Substitutions in a nanobody against a fimbrial periplasmic chaperone

An arginine stood out on one strand of the target, where a leucine and a phenylalanine from the starting nanobody's CDR2 lay against it. The target was a fimbria/pilus periplasmic chaperone from Enterobacterales, and the surrounding site mixed nonpolar side chains with glutamines and further positive charges. All structures and outcomes here were computed, so each verdict came from a prediction and none from an experiment.

Target sequence: MKKTSIYTFFVLTLLNSEYSSAAIALDRTRAIYEEGTKAISLKISNESNQLPYLAQAWIEDENFNKVTKPLLITPPIQRIEPGSKSMIRISSLPEVKDLPQDRETLFYFNLREIPPRSDKPNIMQIALQTRIKLFYRPSSIMTDSGKPWQNKLILTKEKNGYTVENPTGYYITIPDIQSYN

Starting nanobody: QVQLQESGGGLVQAGGSLRLSCAASGGTISNYALAWFRQAPGKAREFAAGILLDDFRTDYEDSVKGRFTISRDNAKNTMYLQMNSLKPEDTAVYYCAAKPYFSVDPNNLFGNMDYWGKGTQVTVSS

Computed backbone of the complex, before any changes:
């Protein structure tokens, strides 16, 4: 009686843990390209044990327009065998000199899987896309590692709330803001 | 800018075969999604076949599946369309087309192609 109840609970727990995951996985959730770096390498892997996938990669500007400069992706598409790993390289072009030198510039790096062709009828194939923030960081604003720049936000009390000001040249993510009296 | 030039069209009897070639210059085809489109007399230009990376992903319009084979030779910078068991309804101008991989739309892999050849006539007589 007790063994049957434990076994049933275990089976239900396993069924609830099988929500979607990408076949092509990326090693990070944001990327930083520092000026002076020859290239950065992003690691990717095919988590499928069964099928090869294509990994398609591209960069968008802050308005989600696809761009080919001032940062370059190599290769823009590649085949990754089951269980295999590979890399995507991001390098700079001379046009990075035209970007603001007193702040980071926001881009998006995109990685999408393209599944192999299926010959089976009534098969729905799901192709997942990962989009992460990609920051270009000029050398003129680089700081010592380990310094918390996020605490430099300036809060100014207004009549009906607060104004948040970011005096740094860095992009800052504000996950949760609470007001205190 | 990549430039595309088709060749290998002509007149063939029904049941016959032709091989079309699409030579590229001004760019390397290894950086492009490639496709063949065709335009029959009085009809809109329509997708026939497309290829991403050699033979990993090839797509065909239903009426040509099993008869047409798209391929590419990156060393020769050339795409091919092998057309077998030709039918009078295959009579059309055939265009090769290219799109840089970074521009490929995941929901329409061969849509809105950027570069086009001038076309080659294929005529299939009954």
């Amino acid at each position: 009686m007790k063994k049957t109840s434990i076994y049933t609970f275990f089976v239900l727990t396993l069924l609830n843990s099988e929500y979607s995951s990408a076949a092509i996985a990326l090693d990070r959730t944001r990327a930083i390209y520092e000026e002076g770096t020859k290239a950065i390498s992003l690691k990717i892997s095919n988590e499928s044990n069964q099928l090869p996938y294509l990994a398609q990669a591209w960069i968008e500007d802050e308005n989600f327009n696809k761009v080919t400069k001032p940062l370059l992706i190599t290769p823009p598409i590649q085949r990754i065998e089951p269980g295999s790993k590979s890399m995507i390289r991001i390098s700079s072009l001379p046009e990075v000199k035209d970007l603001p030198q007193d702040r980071e510039t926001l881009f998006y790096f995109n990685l999408r899987e393209i599944p192999p062709r299926s010959d089976k009828p009534n098969i729905m194939q799901i192709a997942l896309q990962t989009r992460i923030k990609l920051f270009y960081r000029p050398s003129s604003i680089m700081t010592d590692s380990g310094k918390p720049w996020q605490n430099k936000l300036i809060l100014t009390k207004e009549k009906n709330g607060y104004t948040v000001e970011n005096p740094t040249g860095y992009y800052i993510t504000i996950p949760d803001i609470q007001s205190y009296n | 800018q990549v430039q595309l030039q088709e060749s290998g069209g002509g007149l063939v009897q029904a049941g016959g075969s032709l091989r079309l070639s699409c030579a590229a210059s001004g760019g390397t085809i290894s950086n492009y999604a490639l496709a063949w489109f065709r335009q029959a007399p009085g009809k809109a230009r329509e997708f026939a076949a497309g290829i991403l990376l050699d033979d990993f992903r090839t797509d065909y319009e239903d009426s040509v599946k099993g008869r047409f084979t798209i391929s590419r030779d990156n060393a020769k910078n050339t795409m091919y369309l092998q057309m077998n068991s030709l039918k009078p309804e295959d009579t059309a101008v055939y265009y090769c087309a290219a799109k840089p991989y970074f521009s490929v739309d995941p929901n329409n892999l061969f849509g809105n192609m950027d570069y086009w050849g001038k076309g080659t006539q294929v005529t299939v007589s009954s």

Numbering ran sequentially along each chain, without an antibody scheme, and every substitution was in the binder.

Design 1. In predicted binding, Y101I was a step backward from the starting design. In CDR3, Y101 had rested against target I77 and made a backbone hydrogen bond to target Q56. With isoleucine, the nanobody could not be placed reliably. A side chain branching close to the backbone may have been a poor replacement for the flat ring, and the tyrosine stayed.

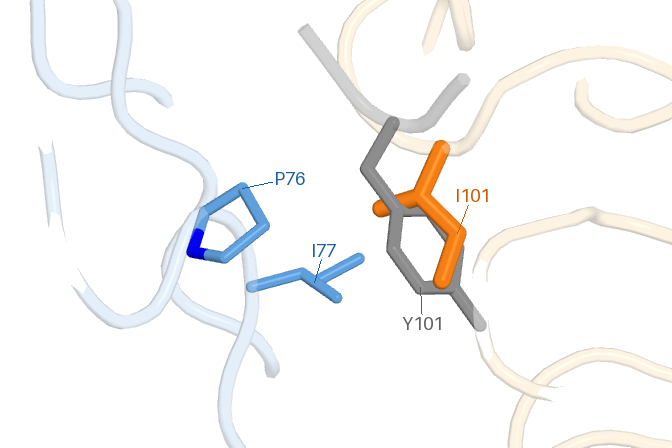
Y101I beside target P76 and I77, with the old side chain gray, the new one orange and target residues blue. Only one of the repeated predictions is pictured each time, with dashes for its possible hydrogen bonds; some don't hold up in repeat predictions, and the text doesn't count them.

Design 2. Under P106V, the modelled affinity hardly moved. The CDR3 proline had touched target R112, and valine also reached target I114 and A127. Elsewhere, binder R57 came close to the like charge of target R117, which may have offset the added packing. The starting sequence remained the best design so far.

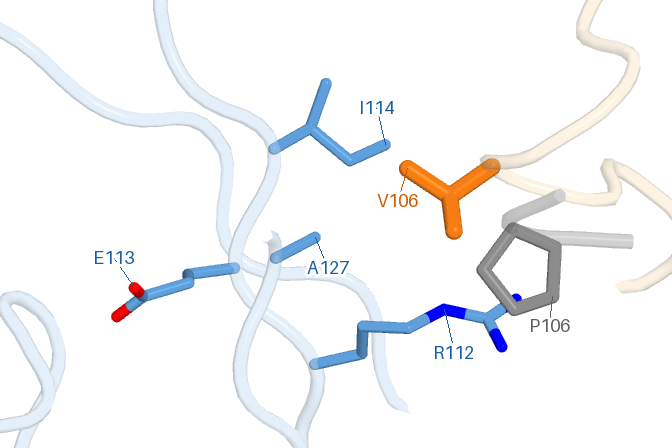
P106V with target R112, E113, I114 and A127.

Design 3. The mutant L53I+R57K+D59A showed diminished predicted binding. In CDR2, L53 had lain along target I77, Q78 and R79, while R57 leaned on target R117 and D59 only grazed it. The variant had no dependable pose, so the loss could not be traced to any one substitution, and none was kept.

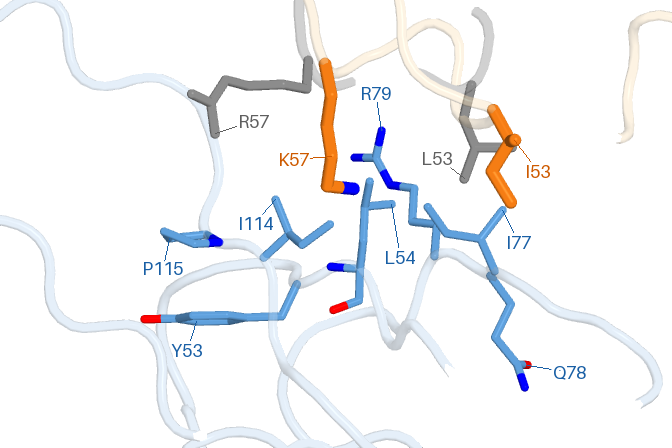
L53I and R57K laid onto the earlier design's pose, near target L54, I77, Q78, R79, I114 and P115.

Design 4. In computed binding, T58R+S103H+P106W was an improvement over the starting design. Where the proline had met only target R112, tryptophan spread across target R112, I114, P115, Q125 and A127. Binder R58 lost the threonine's backbone hydrogen bond to target R117 and merely brushed that residue, while binder R57 moved near its like charge. Binder S103 had skimmed target K66, and H103 found no lasting partner. The broad indole ring seemed the likeliest source of the gain, though this design did not isolate it. All three substitutions were carried forward.

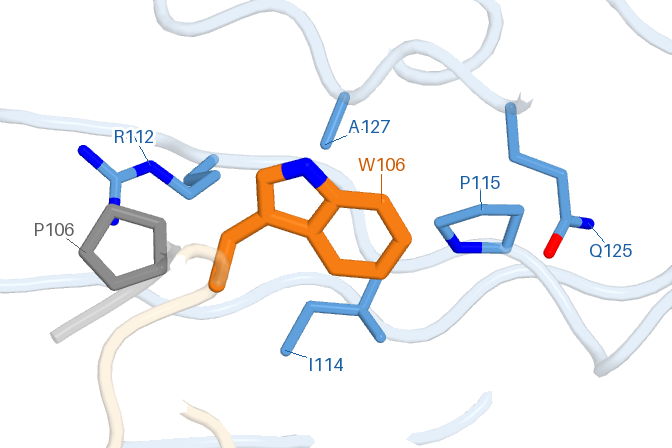
P106W with target R112, I114, P115, Q125 and A127.

Design 5. Under R57A+Y101F+D105K, expected affinity fell far below that of design 4, the best design so far. No trustworthy pose emerged. Alanine removed the side chain of binder R57, which had hydrogen-bonded to the backbone of target P115. Lysine reversed the charge of binder D105, formerly in a salt bridge with target R112, and phenylalanine took the hydroxyl off the ring beside target I77. Either charge change could have been costly, but their effects were not separated.

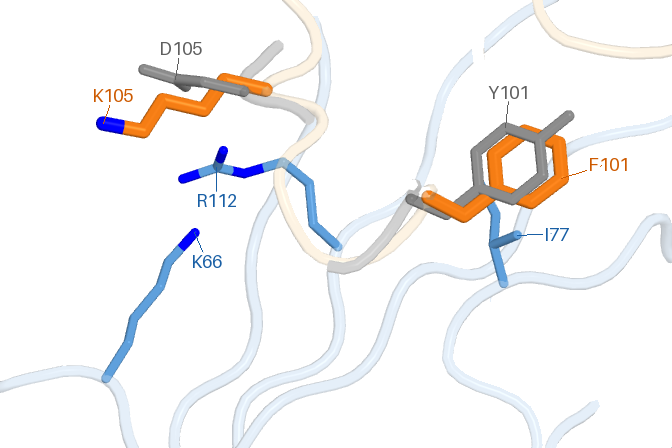
Y101F and D105K laid onto the earlier design's pose, with target K66, I77 and R112.

Design 6. For the mutant F56W+R57I+W106I, predicted binding was greatly diminished. Binder F56, in CDR2, had sat among target P52, Y53, L54, R79, P115 and P116. The variant enlarged that ring, removed the arginine that bonded to target P115, and shrank the CDR3 tryptophan. Crowding and lost contacts were both plausible causes, with no reliable complex to distinguish them.

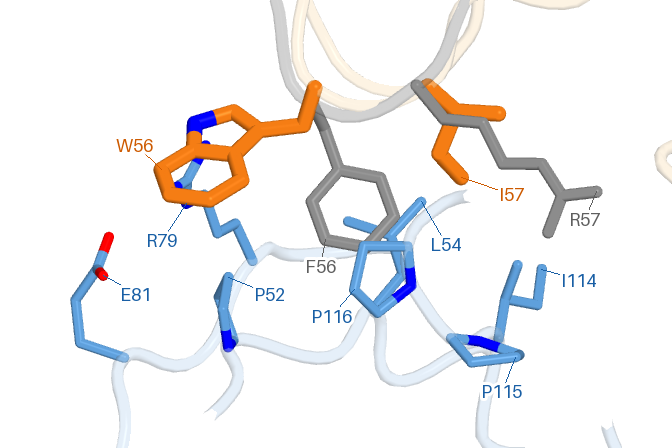
F56W and R57I laid onto the earlier design's pose, among target P52, L54, R79, I114, P115 and P116.

Design 7. In modelled binding, R57G alone was a large step backward from design 4. The arginine had packed against target R117 and bonded to the backbone of target P115, and with glycine the nanobody had no settled position. Those contacts apparently outweighed the repulsion between the arginines, although glycine may also have loosened CDR2.

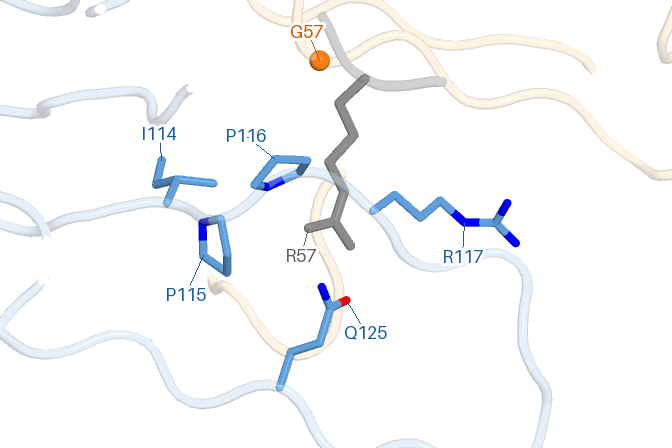
R57G with target I114, P115, P116, R117 and Q125.

Design 8. Under F102N, the predicted affinity dropped steeply. This CDR3 phenylalanine had covered target W58, K66, V67 and T68, whereas the asparagine variant could not be positioned with confidence. A small polar amide probably could not replace the ring's nonpolar surface against that loop. Design 4 remained the best design so far.

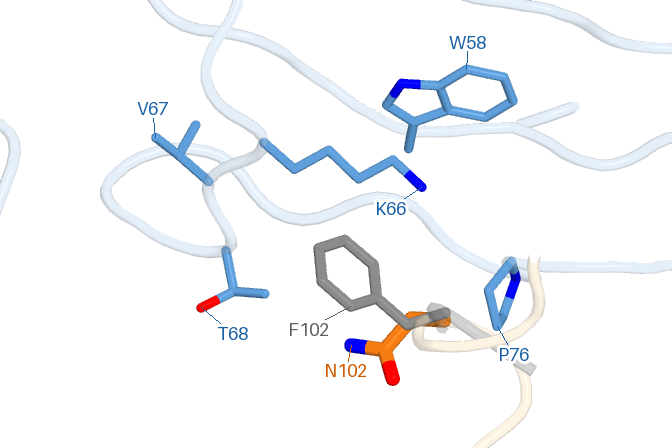
F102N with target W58, K66, V67, T68 and P76.

Design 9. The mutant F56L showed enhanced computed binding. Leucine kept the contacts with target P52, Y53, L54, R79 and P116, gave up target P115, and added a hydrogen bond between its backbone and that of target R117. Binder D54 gained a salt bridge to target R79, and binder R57 now touched target I114 and hydrogen-bonded to target Q125. Binder D59 lost a salt bridge to target R117, and binder F102 left target W58. The smaller side chain seemingly let CDR2 settle more closely, and this became the best design so far.

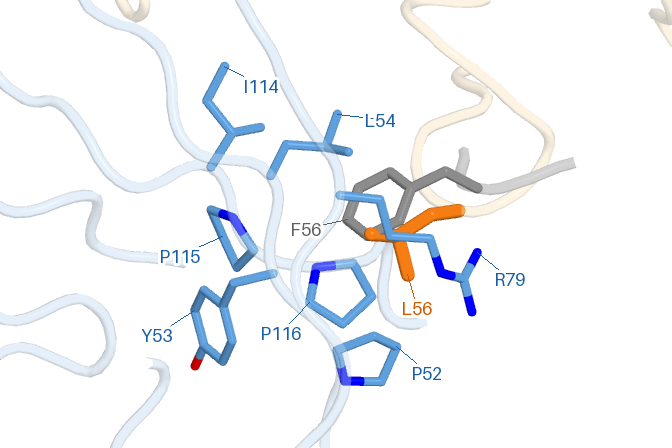
F56L among target P52, Y53, L54, R79, P115 and P116.

Design 10. In predicted binding, W106F was a major setback from design 9. Phenylalanine still lay on target I114, P115 and A127 but no longer reached target R112 or Q125. Binder R57 also lost its hydrogen bond to target Q125. This suggested that the patch needed the full span of the indole, beyond simply an aromatic ring, and W106 stayed.

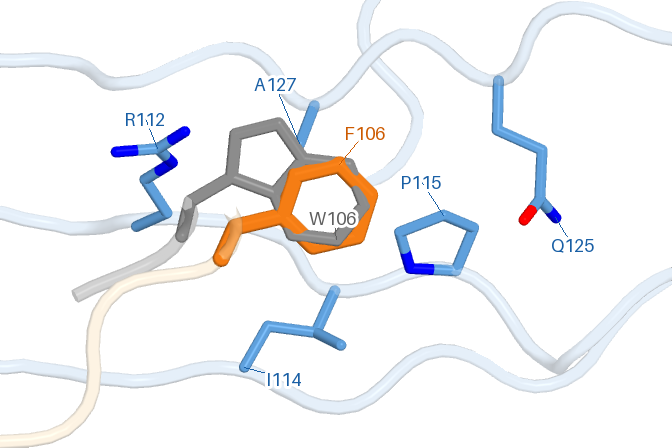
W106F with target R112, I114, P115, Q125 and A127.

Design 11. Under L56D+R57T+F102Q, the modelled affinity moved sharply downward. Aspartate put a charge where leucine had nestled against target P52, Y53 and L54. Threonine lacked the arginine's reach toward target P115 and Q125, and glutamine replaced the ring on target K66, V67 and T68. No credible pose remained, and any of the three could have been responsible.

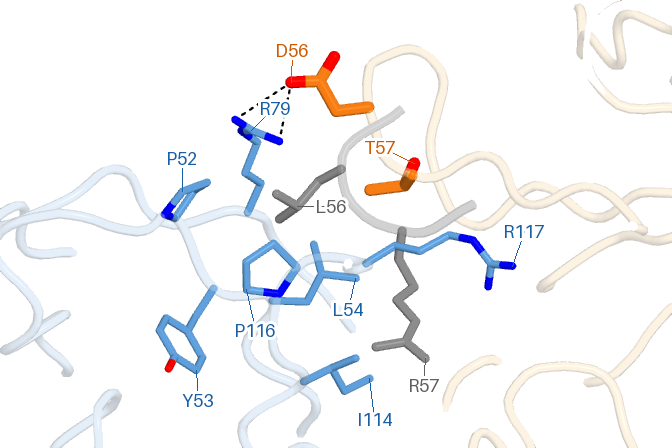
L56D and R57T with target P52, Y53, L54, R79, I114, P116 and R117.

Design 12. For the mutant L56Y, expected binding was much diminished. Leucine's packing and its backbone bond to target R117 gave way to an uncertain placement. Since phenylalanine had been tolerated here and leucine had done better, tyrosine's ring plus hydroxyl was probably too long or too polar for the space.

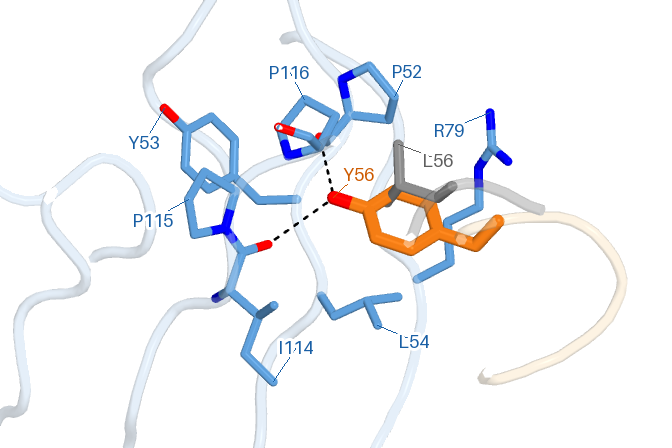
L56Y among target P52, Y53, L54, R79, P115 and P116.

Design 13. In computed binding, D54G was a long step backward from design 9. The CDR2 aspartate had formed a salt bridge with target R79, and without it no convincing complex was found. The charge pair likely helped anchor the loop, though added flexibility from glycine could also have contributed.

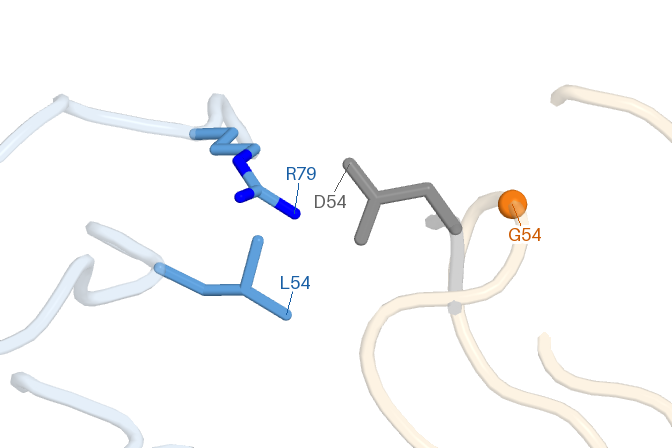
Binder D54G beside target L54 and R79.

Design 14. Under L53I, the predicted affinity stayed about level. Isoleucine kept the leucine's contacts with target L54, Q78 and R79 and added target I77, while binder D59 regained its salt bridge to target R117. The contacts did not explain why these additions brought no benefit. The result hinted that L53I had not driven the loss in design 3, although the background differed. Design 9 remained the best design so far.

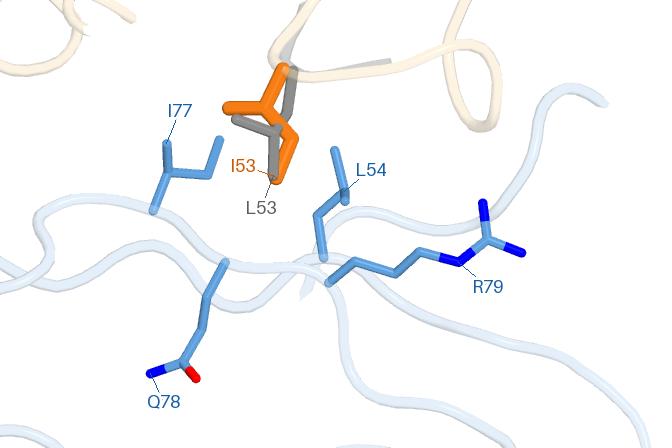
L53I with target L54, I77, Q78 and R79.

Design 15. The mutant R58T showed enhanced predicted binding relative to design 9. The arginine had scarcely met target R117, whereas the restored threonine hydrogen-bonded to it. Binder L52 gained contact with target I77, and binder R57 stopped leaning on target R117. A small neutral partner probably suited that positive residue better than another arginine, which suggested that design 4 had improved despite T58R. The reversion was kept.

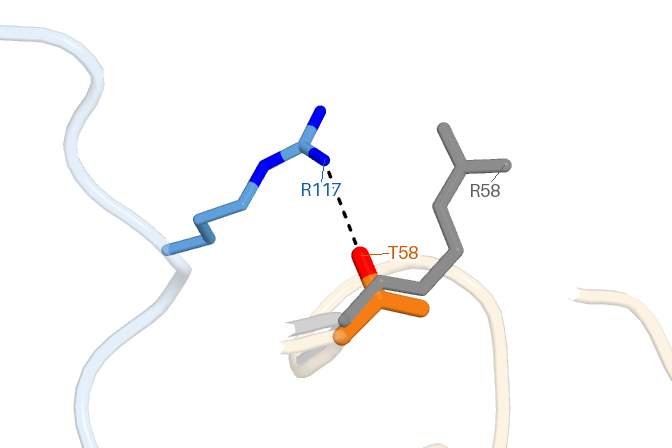
R58T beside target R117.

Design 15 was the best overall, differing from the start by F56L+S103H+P106W. Its predicted binding was far better than the starting nanobody's, and its interface was modelled with confidence.

Final nanobody: QVQLQESGGGLVQAGGSLRLSCAASGGTISNYALAWFRQAPGKAREFAAGILLDDLRTDYEDSVKGRFTISRDNAKNTMYLQMNSLKPEDTAVYYCAAKPYFHVDWNNLFGNMDYWGKGTQVTVSS

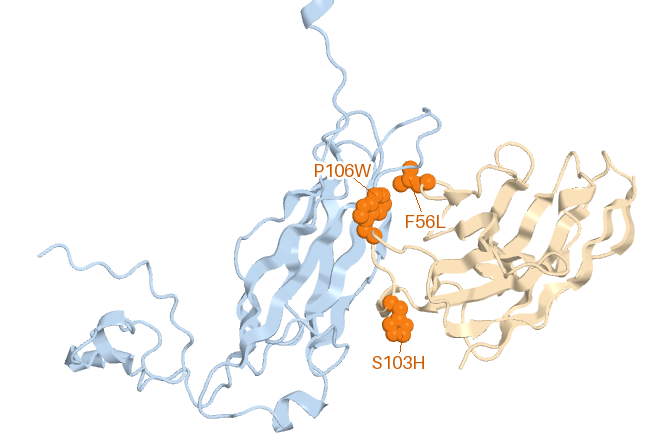
The whole final complex, with the target pale blue, the binder pale orange and side chains that differ from the start as orange spheres.

The predictions favored a binder whose CDR2 combined aliphatic packing with well-placed polar groups. Binder L52 and L53 covered the strands around target L54, with isoleucine about as good at 53, and leucine beat phenylalanine and tyrosine at binder position 56. Acidic D54 and D55 paired with target R79, though only D54 was tested. Binder R57 reached target Q125 and the backbone of target P115, and binder T58 offered target R117 a neutral hydrogen-bonding partner.

In CDR3, the predictions favored aromatic side chains: Y101 against target P76 and I77, F102 on the target loop from K66 to T68, and W106 across the patch around target I114. Backbone hydrogen bonds from binder Y101, F102 and V104 tied the loop to target Q56 and K66, while binder H103 had no demonstrated role. The changes to avoid in the binder were glycine at 54 or 57, extra bulk at 56, arginine at 58, loss of the ring at 101 or 102, and a smaller ring at 106.